Biochemist: Which surface of the target, serine O-acetyltransferase from Sphingomonas sp., does this antibody Fv cover?

Structural biologist: A patch made mostly of loops, plus a helix near the N-terminus. It mixes exposed phenylalanines with several arginines and some aspartates. The structures and binding changes we discuss are all computed, and none is confirmed by measurement.

Biochemist: The target sequence is: MSAWRADLVACGRRPSVGQATVAWFLSPGFALACHYRAAHWAVARGRWGRVLALLIERRMIARFGCHVSAQARIGPGVRFPHPLGIVIGEGGFVGSRATIYQGVTLGRRWVEVADYPRLGDGVTLFCGATLLGAVFVPDGETIGAQRLMLGAAGREAASGARSPRAAAGLPV

The starting Fv is: VH: EVKLVESGGGLVQPGGSLSLSCAASGFTFSEYYMTWVRQPPGKALEWLALIKSKELIYTTEYSASVKGRFTISRDNSQSILYLQMNALRAEDSATYYCTRYDVFETKMDYWGQGTTLTVSS VL: DIQMTQSPASLSVSVGETVTITCRATKNVENYLAWYQQKQGRSPQLLVYAADNLADGVPSRFSGSGSGTQFSLRINSLQSEDFGNYYCQHNLDRPWTFGGGTKLEIK

Predicted starting complex, target first:
Amino acid sequence: MSAWRADLVACGRRPSVGQATVAWFLSPGFALACHYRAAHWAVARGRWGRVLALLIERRMIARFGCHVSAQARIGPGVRFPHPLGIVIGEGGFVGSRATIYQGVTLGRRWVEVADYPRLGDGVTLFCGATLLGAVFVPDGETIGAQRLMLGAAGREAASGARSPRAAAGLPV
Amino acid sequence: EVKLVESGGGLVQPGGSLSLSCAASGFTFSEYYMTWVRQPPGKALEWLALIKSKELIYTTEYSASVKGRFTISRDNSQSILYLQMNALRAEDSATYYCTRYDVFETKMDYWGQGTTLTVSS
Amino acid sequence: DIQMTQSPASLSVSVGETVTITCRATKNVENYLAWYQQKQGRSPQLLVYAADNLADGVPSRFSGSGSGTQFSLRINSLQSEDFGNYYCQHNLDRPWTFGGGTKLEIK
């Protein structure tokens, strides 16, 4: 409910309907966030809400070249400075006040394993950062441009995101 | 429906230890951040500690006033929040509240009735 | 750390009056600001979250406003059950901090 107001404030605007209308037209990152918020609201509203969420996701892809899943959990105050080529999968968890640059991917490492990245509050993901699988990013962290982070495969993996198997694997 | 009940308060000597519990019901416990807040008699509220949800692997944060002395933890199978308090001081005398935090709406929406700790001087 | 300065520290007012309590942060907290009511001998109860959203069950005579560093809680047509203590709190970055409180008394 209040998340779009926080998204608007994150763009440097007062949280009003008038300012939201201006930002919808003049701030493409806010418009992307609004598409996600609407889809996320709709997906919880039964069969017709699910259909609406799918249509909003299609519009999101057509308009921005981005696919932020309606089922992703993204905290209030998200910023998309350049809403281009962003993919956030259905299991993605992002805390409050995240900044997500162009070309960022949050997804599974393997098709058959439903592990997704978990990001804390105030995280910044620079352009092209790719996080796949059970990757954890603490509050306030900055993930550099084109950084590849791969989650460990199952419970037996002892190394962090840079395990030998992870370095040799292919992203999905 | 949502219910939080603190217990474990009492009288402790300076330097002593005590563990507080908070029994939670009426919601999916593991999906919420949980916090402890205290209020010394006649004074304002002070946030002490936070433990995050399952999605953020239950990581913890502490205020500077209690870091190193207090430990927040949770038992998600029993829906119980804990606060282990060591090296207690007179200034730790307060009523302690557990609260639920909804990170998506940014609100501490449910509070327990509180349990009182007195550290004798 | 972000400090919250709340004013006034106390007010004596009559039922039916309109009251405004203010809260100032030392840094921009955007809209991450909550208001709580605490009646004597009771635990705090959430009144307002995200600066201007009323919590469930809170009467419409309460309203929150502000963003950034300046915030207000307004109570229109004060009722006898509204007397007690009021606290603001920011929840932007940890540590979360509360204002010093405002005691609202019947005159």

Numbering is sequential along each chain. HC and LC mark the binder's heavy and light chains, and residues with neither label are the target's. True or false: LC Asn31Lys makes the Fv a weaker binder.

Structural biologist: True, it is predicted to be much weaker. LC Asn31, in CDR-L1, rests against Val9 in the target's helix. With lysine, the complex has no reliable pose, so there are no new contacts to read. A long, positive side chain may fit poorly beside a helix that also carries Arg5. We keep the starting design.

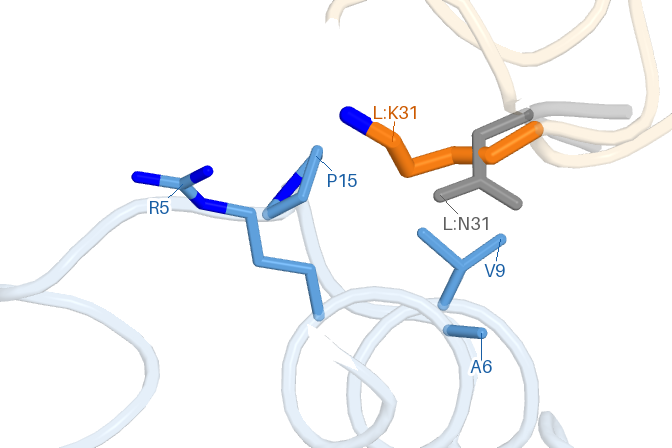
LC Asn31Lys near the target's Arg5, Ala6, Val9 and Pro15, with the old side chain gray, the new one orange and target residues blue. Here and below, any dashes link polar atoms that lie close in one sampled model; the description keeps to bonds found in a majority of the models.

Biochemist: Tell me if HC Lys52Tyr compromises binding.

Structural biologist: Yes, severely, according to the prediction. HC Lys52, in CDR-H2, forms a salt bridge with the target's Asp139, and the tyrosine variant has no dependable placement on the target. Tyrosine removes the positive charge and adds a rigid ring. The charge may matter especially here, because HC Glu61 also lies near Asp139 and would repel it. The lysine stays.

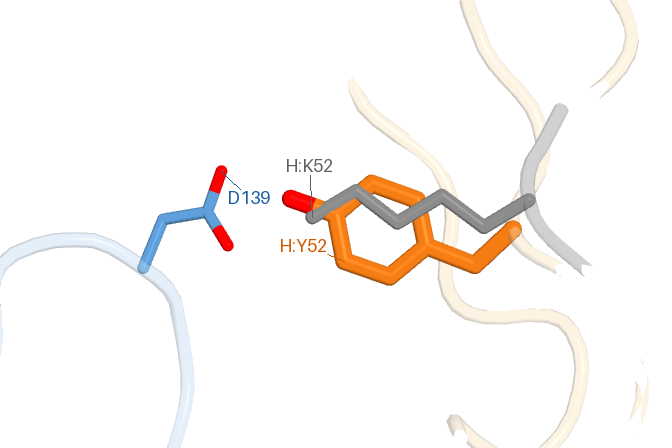
HC Lys52Tyr beside the target's Asp139.

Biochemist: In what direction, if any, would HC Leu56Ala move binding?

Structural biologist: Steeply downward, as modelled. HC Leu56, also in CDR-H2, nestles against the target's Phe93, Arg118, Gly120 and Phe136. Alanine leaves the binding arrangement uncertain. I infer that a lone methyl group cannot fill the space between those phenylalanines, so the starting design stands.

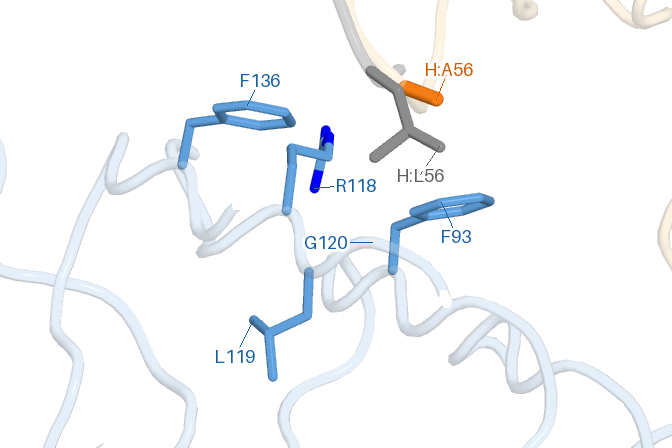
HC Leu56Ala among the target's Phe93, Arg118, Leu119, Gly120 and Phe136.

Biochemist: Does the LC Tyr32Phe variant bind more tightly than the best design so far?

Structural biologist: Yes, it is predicted to bind more tightly. LC Tyr32, in CDR-L1, hydrogen-bonds to the backbone of the target's Pro76 and lies against Arg97. Phenylalanine gives up that bond, but its ring contacts Pro76 and Ser96 as well as Arg97. Elsewhere, LC Ser67 picks up Val9 while HC Thr59 loses its packing with Phe136. A hydroxyl must shed water to enter an interface, and its bond may not repay that cost here; the bare ring seems to settle better. We carry LC Tyr32Phe forward.

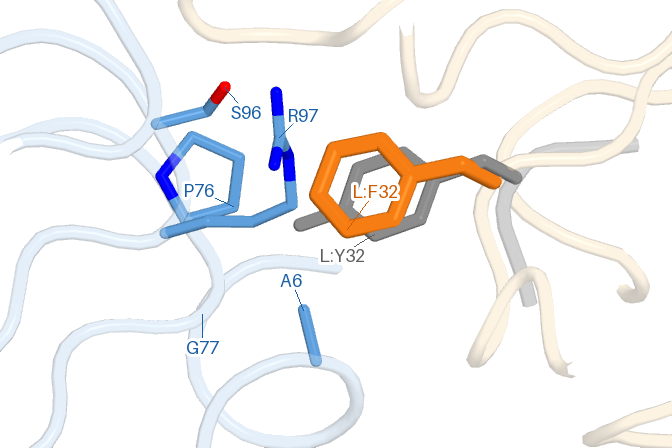
LC Tyr32Phe with the target's Ala6, Pro76, Gly77, Ser96 and Arg97.

Biochemist: True or false: HC Leu56Glu weakens binding.

Structural biologist: True, and the predicted loss is large. Leucine's contacts with Phe93, Arg118, Gly120 and Phe136 give way to a complex that cannot be placed with confidence. Arg118 might look like a partner for glutamate, but pushing a carboxylate between aromatic rings probably costs more than any such pairing returns. We keep leucine.

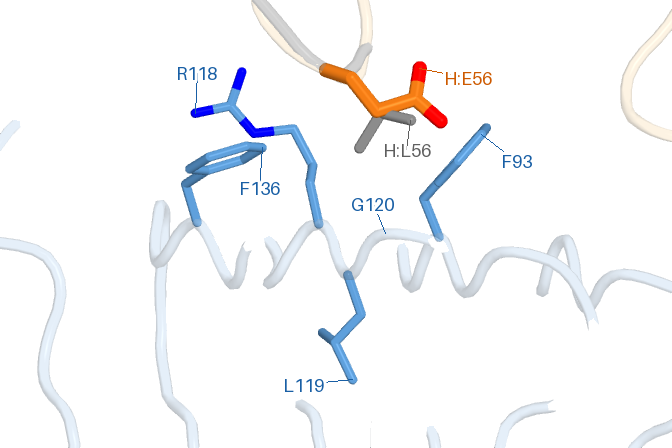
HC Leu56Glu laid onto the earlier design's pose, with the target's Phe93, Arg118, Leu119, Gly120 and Phe136.

Biochemist: Tell me whether HC Leu56Phe compromises binding.

Structural biologist: It does, heavily, in the prediction. The ring keeps leucine's contacts with Gly120 and Phe136 and adds Leu119, but loses Phe93 and Arg118. Being hydrophobic is apparently not enough: a broad, flat ring seems unable to sit where the branched leucine does. The best design so far is unchanged.

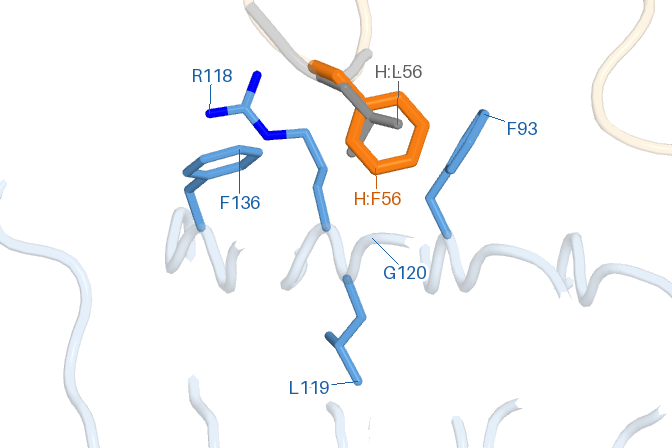
HC Leu56Phe among the target's Phe93, Arg118, Leu119, Gly120 and Phe136.

Biochemist: Which way, if any, would HC Val103Ser move binding?

Structural biologist: Neither way; computed binding stays about where it is. HC Val103, in CDR-H3, only grazes the target's Pro76, Phe93 and Asp121, and serine just brushes Pro76. Such light contacts probably contribute little, so a small polar residue is tolerated. With nothing gained, valine stays.

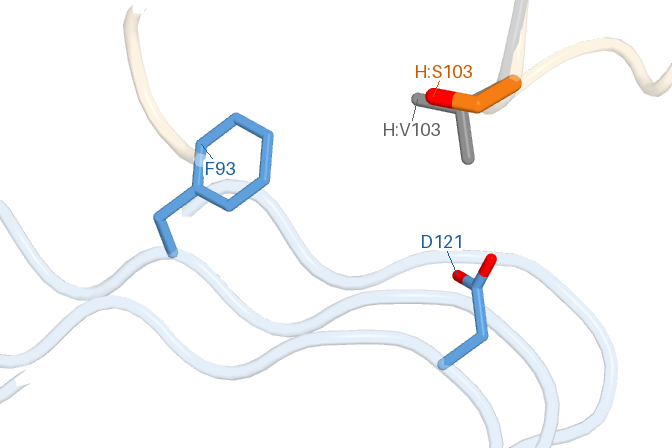
HC Val103Ser near the target's Phe93 and Asp121.

Biochemist: Does the HC Val103Lys variant bind more tightly than the best design so far?

Structural biologist: No, it is expected to bind far less tightly. Valine's glancing contacts are replaced by no trustworthy pose at all, even though Asp121 offers an opposite charge nearby. Since serine is tolerated, the likely trouble is lysine's length or charge rather than the loss of valine. A position can contribute little and still have little room. We leave it as it is.

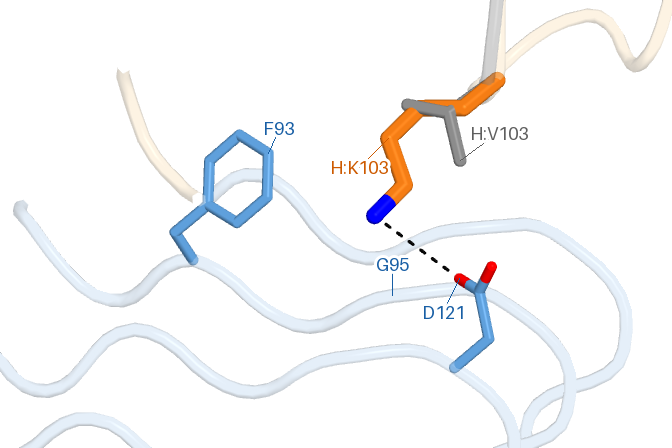
HC Val103Lys near the target's Phe93, Gly95 and Asp121.

Biochemist: True or false: LC Leu92Glu makes the Fv a weaker binder.

Structural biologist: True, the modelled binding is weaker. LC Leu92, in CDR-L3, leans on the target's Arg97. Glutamate keeps that contact and adds a salt bridge, and HC Thr59 regains its packing with Phe136, so the contacts alone don't explain the loss. One possibility is that LC Asp93, which pairs with Arg97 in the starting design, makes a second acid redundant, while a nonpolar surface is lost. The substitution is dropped.

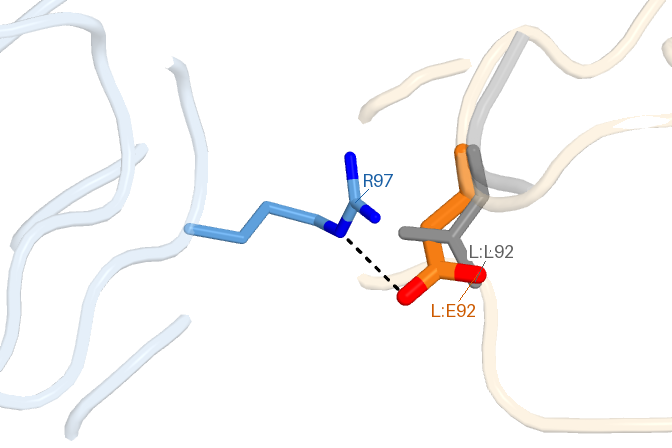
LC Leu92Glu beside the target's Arg97.

Biochemist: Tell me if HC Thr59Asn compromises binding.

Structural biologist: Yes, the prediction has it weakening. HC Thr59, in CDR-H2, makes only marginal contact with the target's Phe136 in the best design so far, and so does asparagine. That leaves the decline unexplained, although threonine's branched shape might help support the loop. Threonine remains.

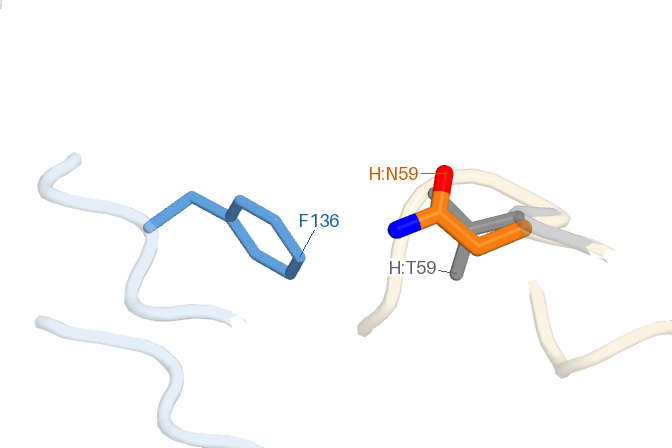
HC Thr59Asn beside the target's Phe136.

Biochemist: In what direction, if any, would LC Asn53Asp move binding?

Structural biologist: Upward, by the calculation. LC Asn53, in CDR-L2, rests on the target's Ser2. Aspartate hydrogen-bonds to that serine, and HC Thr59 again closes onto Phe136. Aspartate is about the same size as asparagine, and its charge may suit a region that includes Arg5, though these contacts don't establish the cause. The best design so far now carries LC Tyr32Phe + LC Asn53Asp.

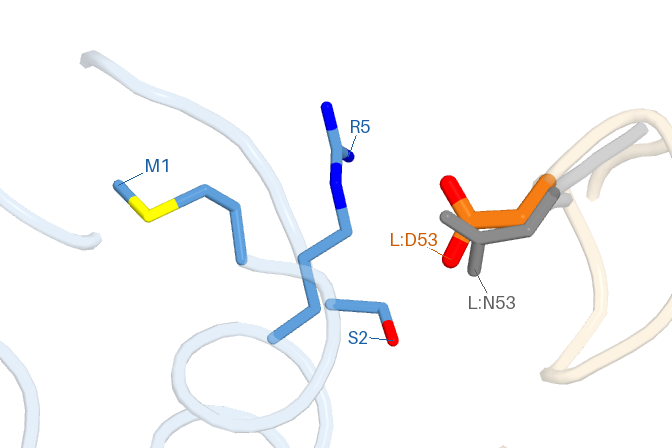
LC Asn53Asp with the target's Met1, Ser2 and Arg5.

Biochemist: On that background, does the HC Leu56Phe variant bind more tightly than the best design so far?

Structural biologist: No, less tightly, as predicted here. The ring contacts Arg118, Leu119 and Gly120 but loses both of leucine's aromatic partners, Phe93 and Phe136. Next door, HC Glu55 loses its packing and salt bridge with the target's Arg73. The contact with Phe93 disappears on both backgrounds, which suggests a mismatch of shape. Leucine is retained.

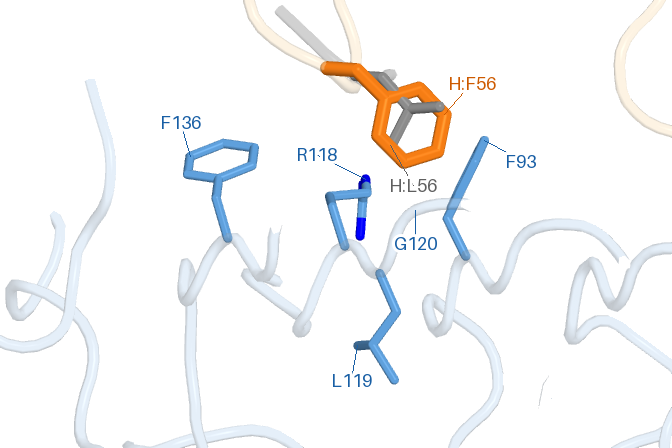
HC Leu56Phe on the updated design, with the target's Phe93, Arg118, Leu119, Gly120 and Phe136.

Biochemist: True or false: LC Leu92Phe weakens binding.

Structural biologist: False, it is predicted to strengthen it. Like leucine, phenylalanine lies against the target's Arg97, and the backbone at this position now hydrogen-bonds to that arginine, as it does in the starting design. HC Glu55 loses some packing with Arg73 but keeps the salt bridge. An aromatic face can suit arginine's flat, charged end and its aliphatic stem. Given the result with glutamate, this position seems to favor a broad nonpolar surface over an opposite charge. We carry LC Leu92Phe forward.

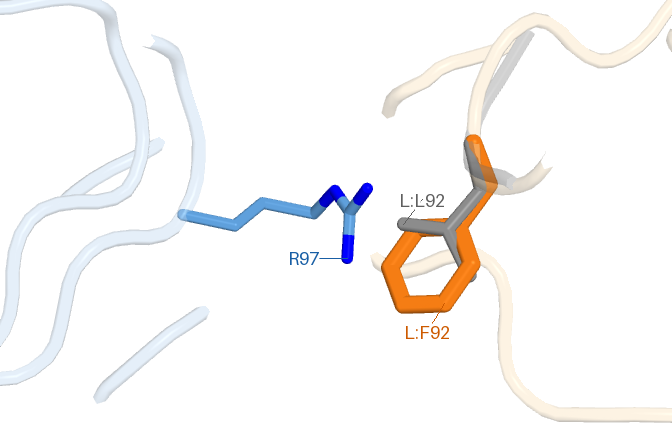
LC Leu92Phe beside the target's Arg97.

Biochemist: Tell me if LC Asp53Gly compromises binding.

Structural biologist: No, predicted binding is essentially intact. Aspartate's hydrogen bond to the target's Ser2 disappears, and glycine makes no lasting contact. So neither that bond nor the negative charge looks essential. The earlier gain may owe something to removing asparagine, but the contacts can't settle that. Glycine offers no advantage, so aspartate stays.

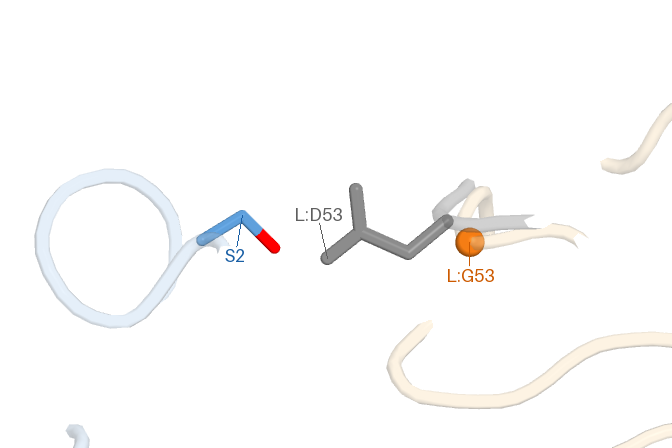
LC Asp53Gly beside the target's Ser2.

Biochemist: Which way, if any, would HC Leu56Asn move binding?

Structural biologist: Downward, in the prediction. Asparagine holds on to Phe93 but loses Arg118, Gly120 and Phe136, and LC Ser67 slips off the target's Pro15. It is close to leucine in size and branching, so its polar amide is the likely mismatch with this largely nonpolar spot. We keep leucine.

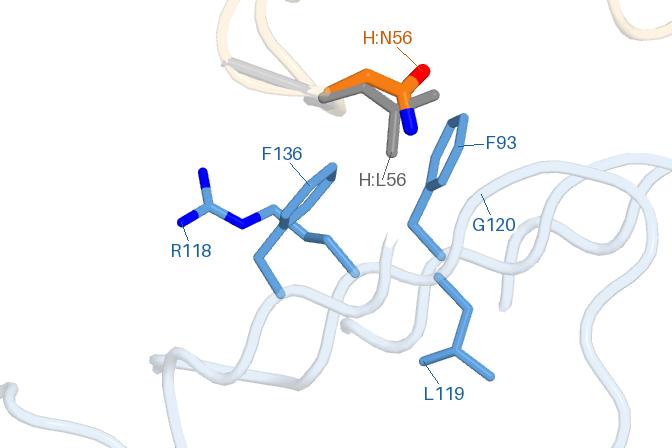
HC Leu56Asn among the target's Phe93, Arg118, Leu119, Gly120 and Phe136.

Biochemist: Which design is best overall?

Structural biologist: The one with LC Tyr32Phe + LC Asn53Asp + LC Leu92Phe. It is predicted to bind far better than the starting design, and its interface is modelled with confidence. Its sequence is: VH: EVKLVESGGGLVQPGGSLSLSCAASGFTFSEYYMTWVRQPPGKALEWLALIKSKELIYTTEYSASVKGRFTISRDNSQSILYLQMNALRAEDSATYYCTRYDVFETKMDYWGQGTTLTVSS VL: DIQMTQSPASLSVSVGETVTITCRATKNVENFLAWYQQKQGRSPQLLVYAADDLADGVPSRFSGSGSGTQFSLRINSLQSEDFGNYYCQHNFDRPWTFGGGTKLEIK

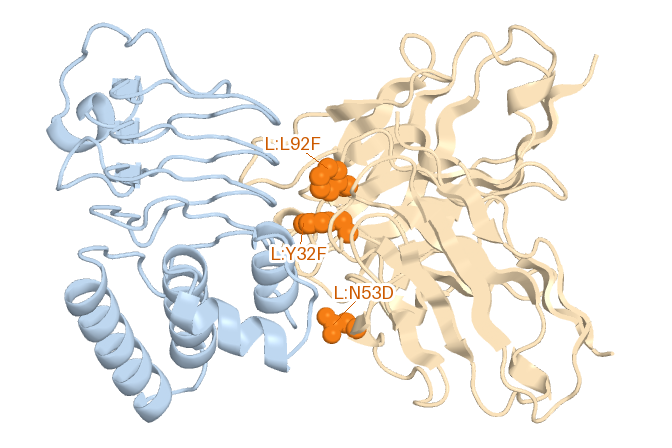
The whole final complex, with the target pale blue, the binder pale orange and the side chains that differ from the start as orange spheres.

Biochemist: So what does this target want from a binder?

Structural biologist: The predictions favor a medium-sized, branched hydrophobic residue at HC 56, reaching both Phe93 and Phe136 of the target, and a positive charge at HC 52 facing Asp139. Around Arg97, they favor phenylalanines at LC 32 and LC 92. At LC 53, aspartate improves on asparagine, but glycine serves about as well.

The final model also places HC Phe104 against Arg73, Ile74, Gly75 and Phe93. Its other salt bridges join HC Glu55 to Arg73, LC Glu30 to Arg79, LC Asp52 to Arg5, LC Asp93 to Arg97, and LC Arg94 to Asp121 and Asp139. No variant tests those positions directly.

The predictions argue against small, polar, charged or aromatic replacements for HC Leu56, tyrosine at HC 52, lysine at LC 31 or HC 103, glutamate at LC 92 and asparagine at HC 59. On this surface, they favor a well-fitting side chain over one that merely adds a hydrogen bond or salt bridge.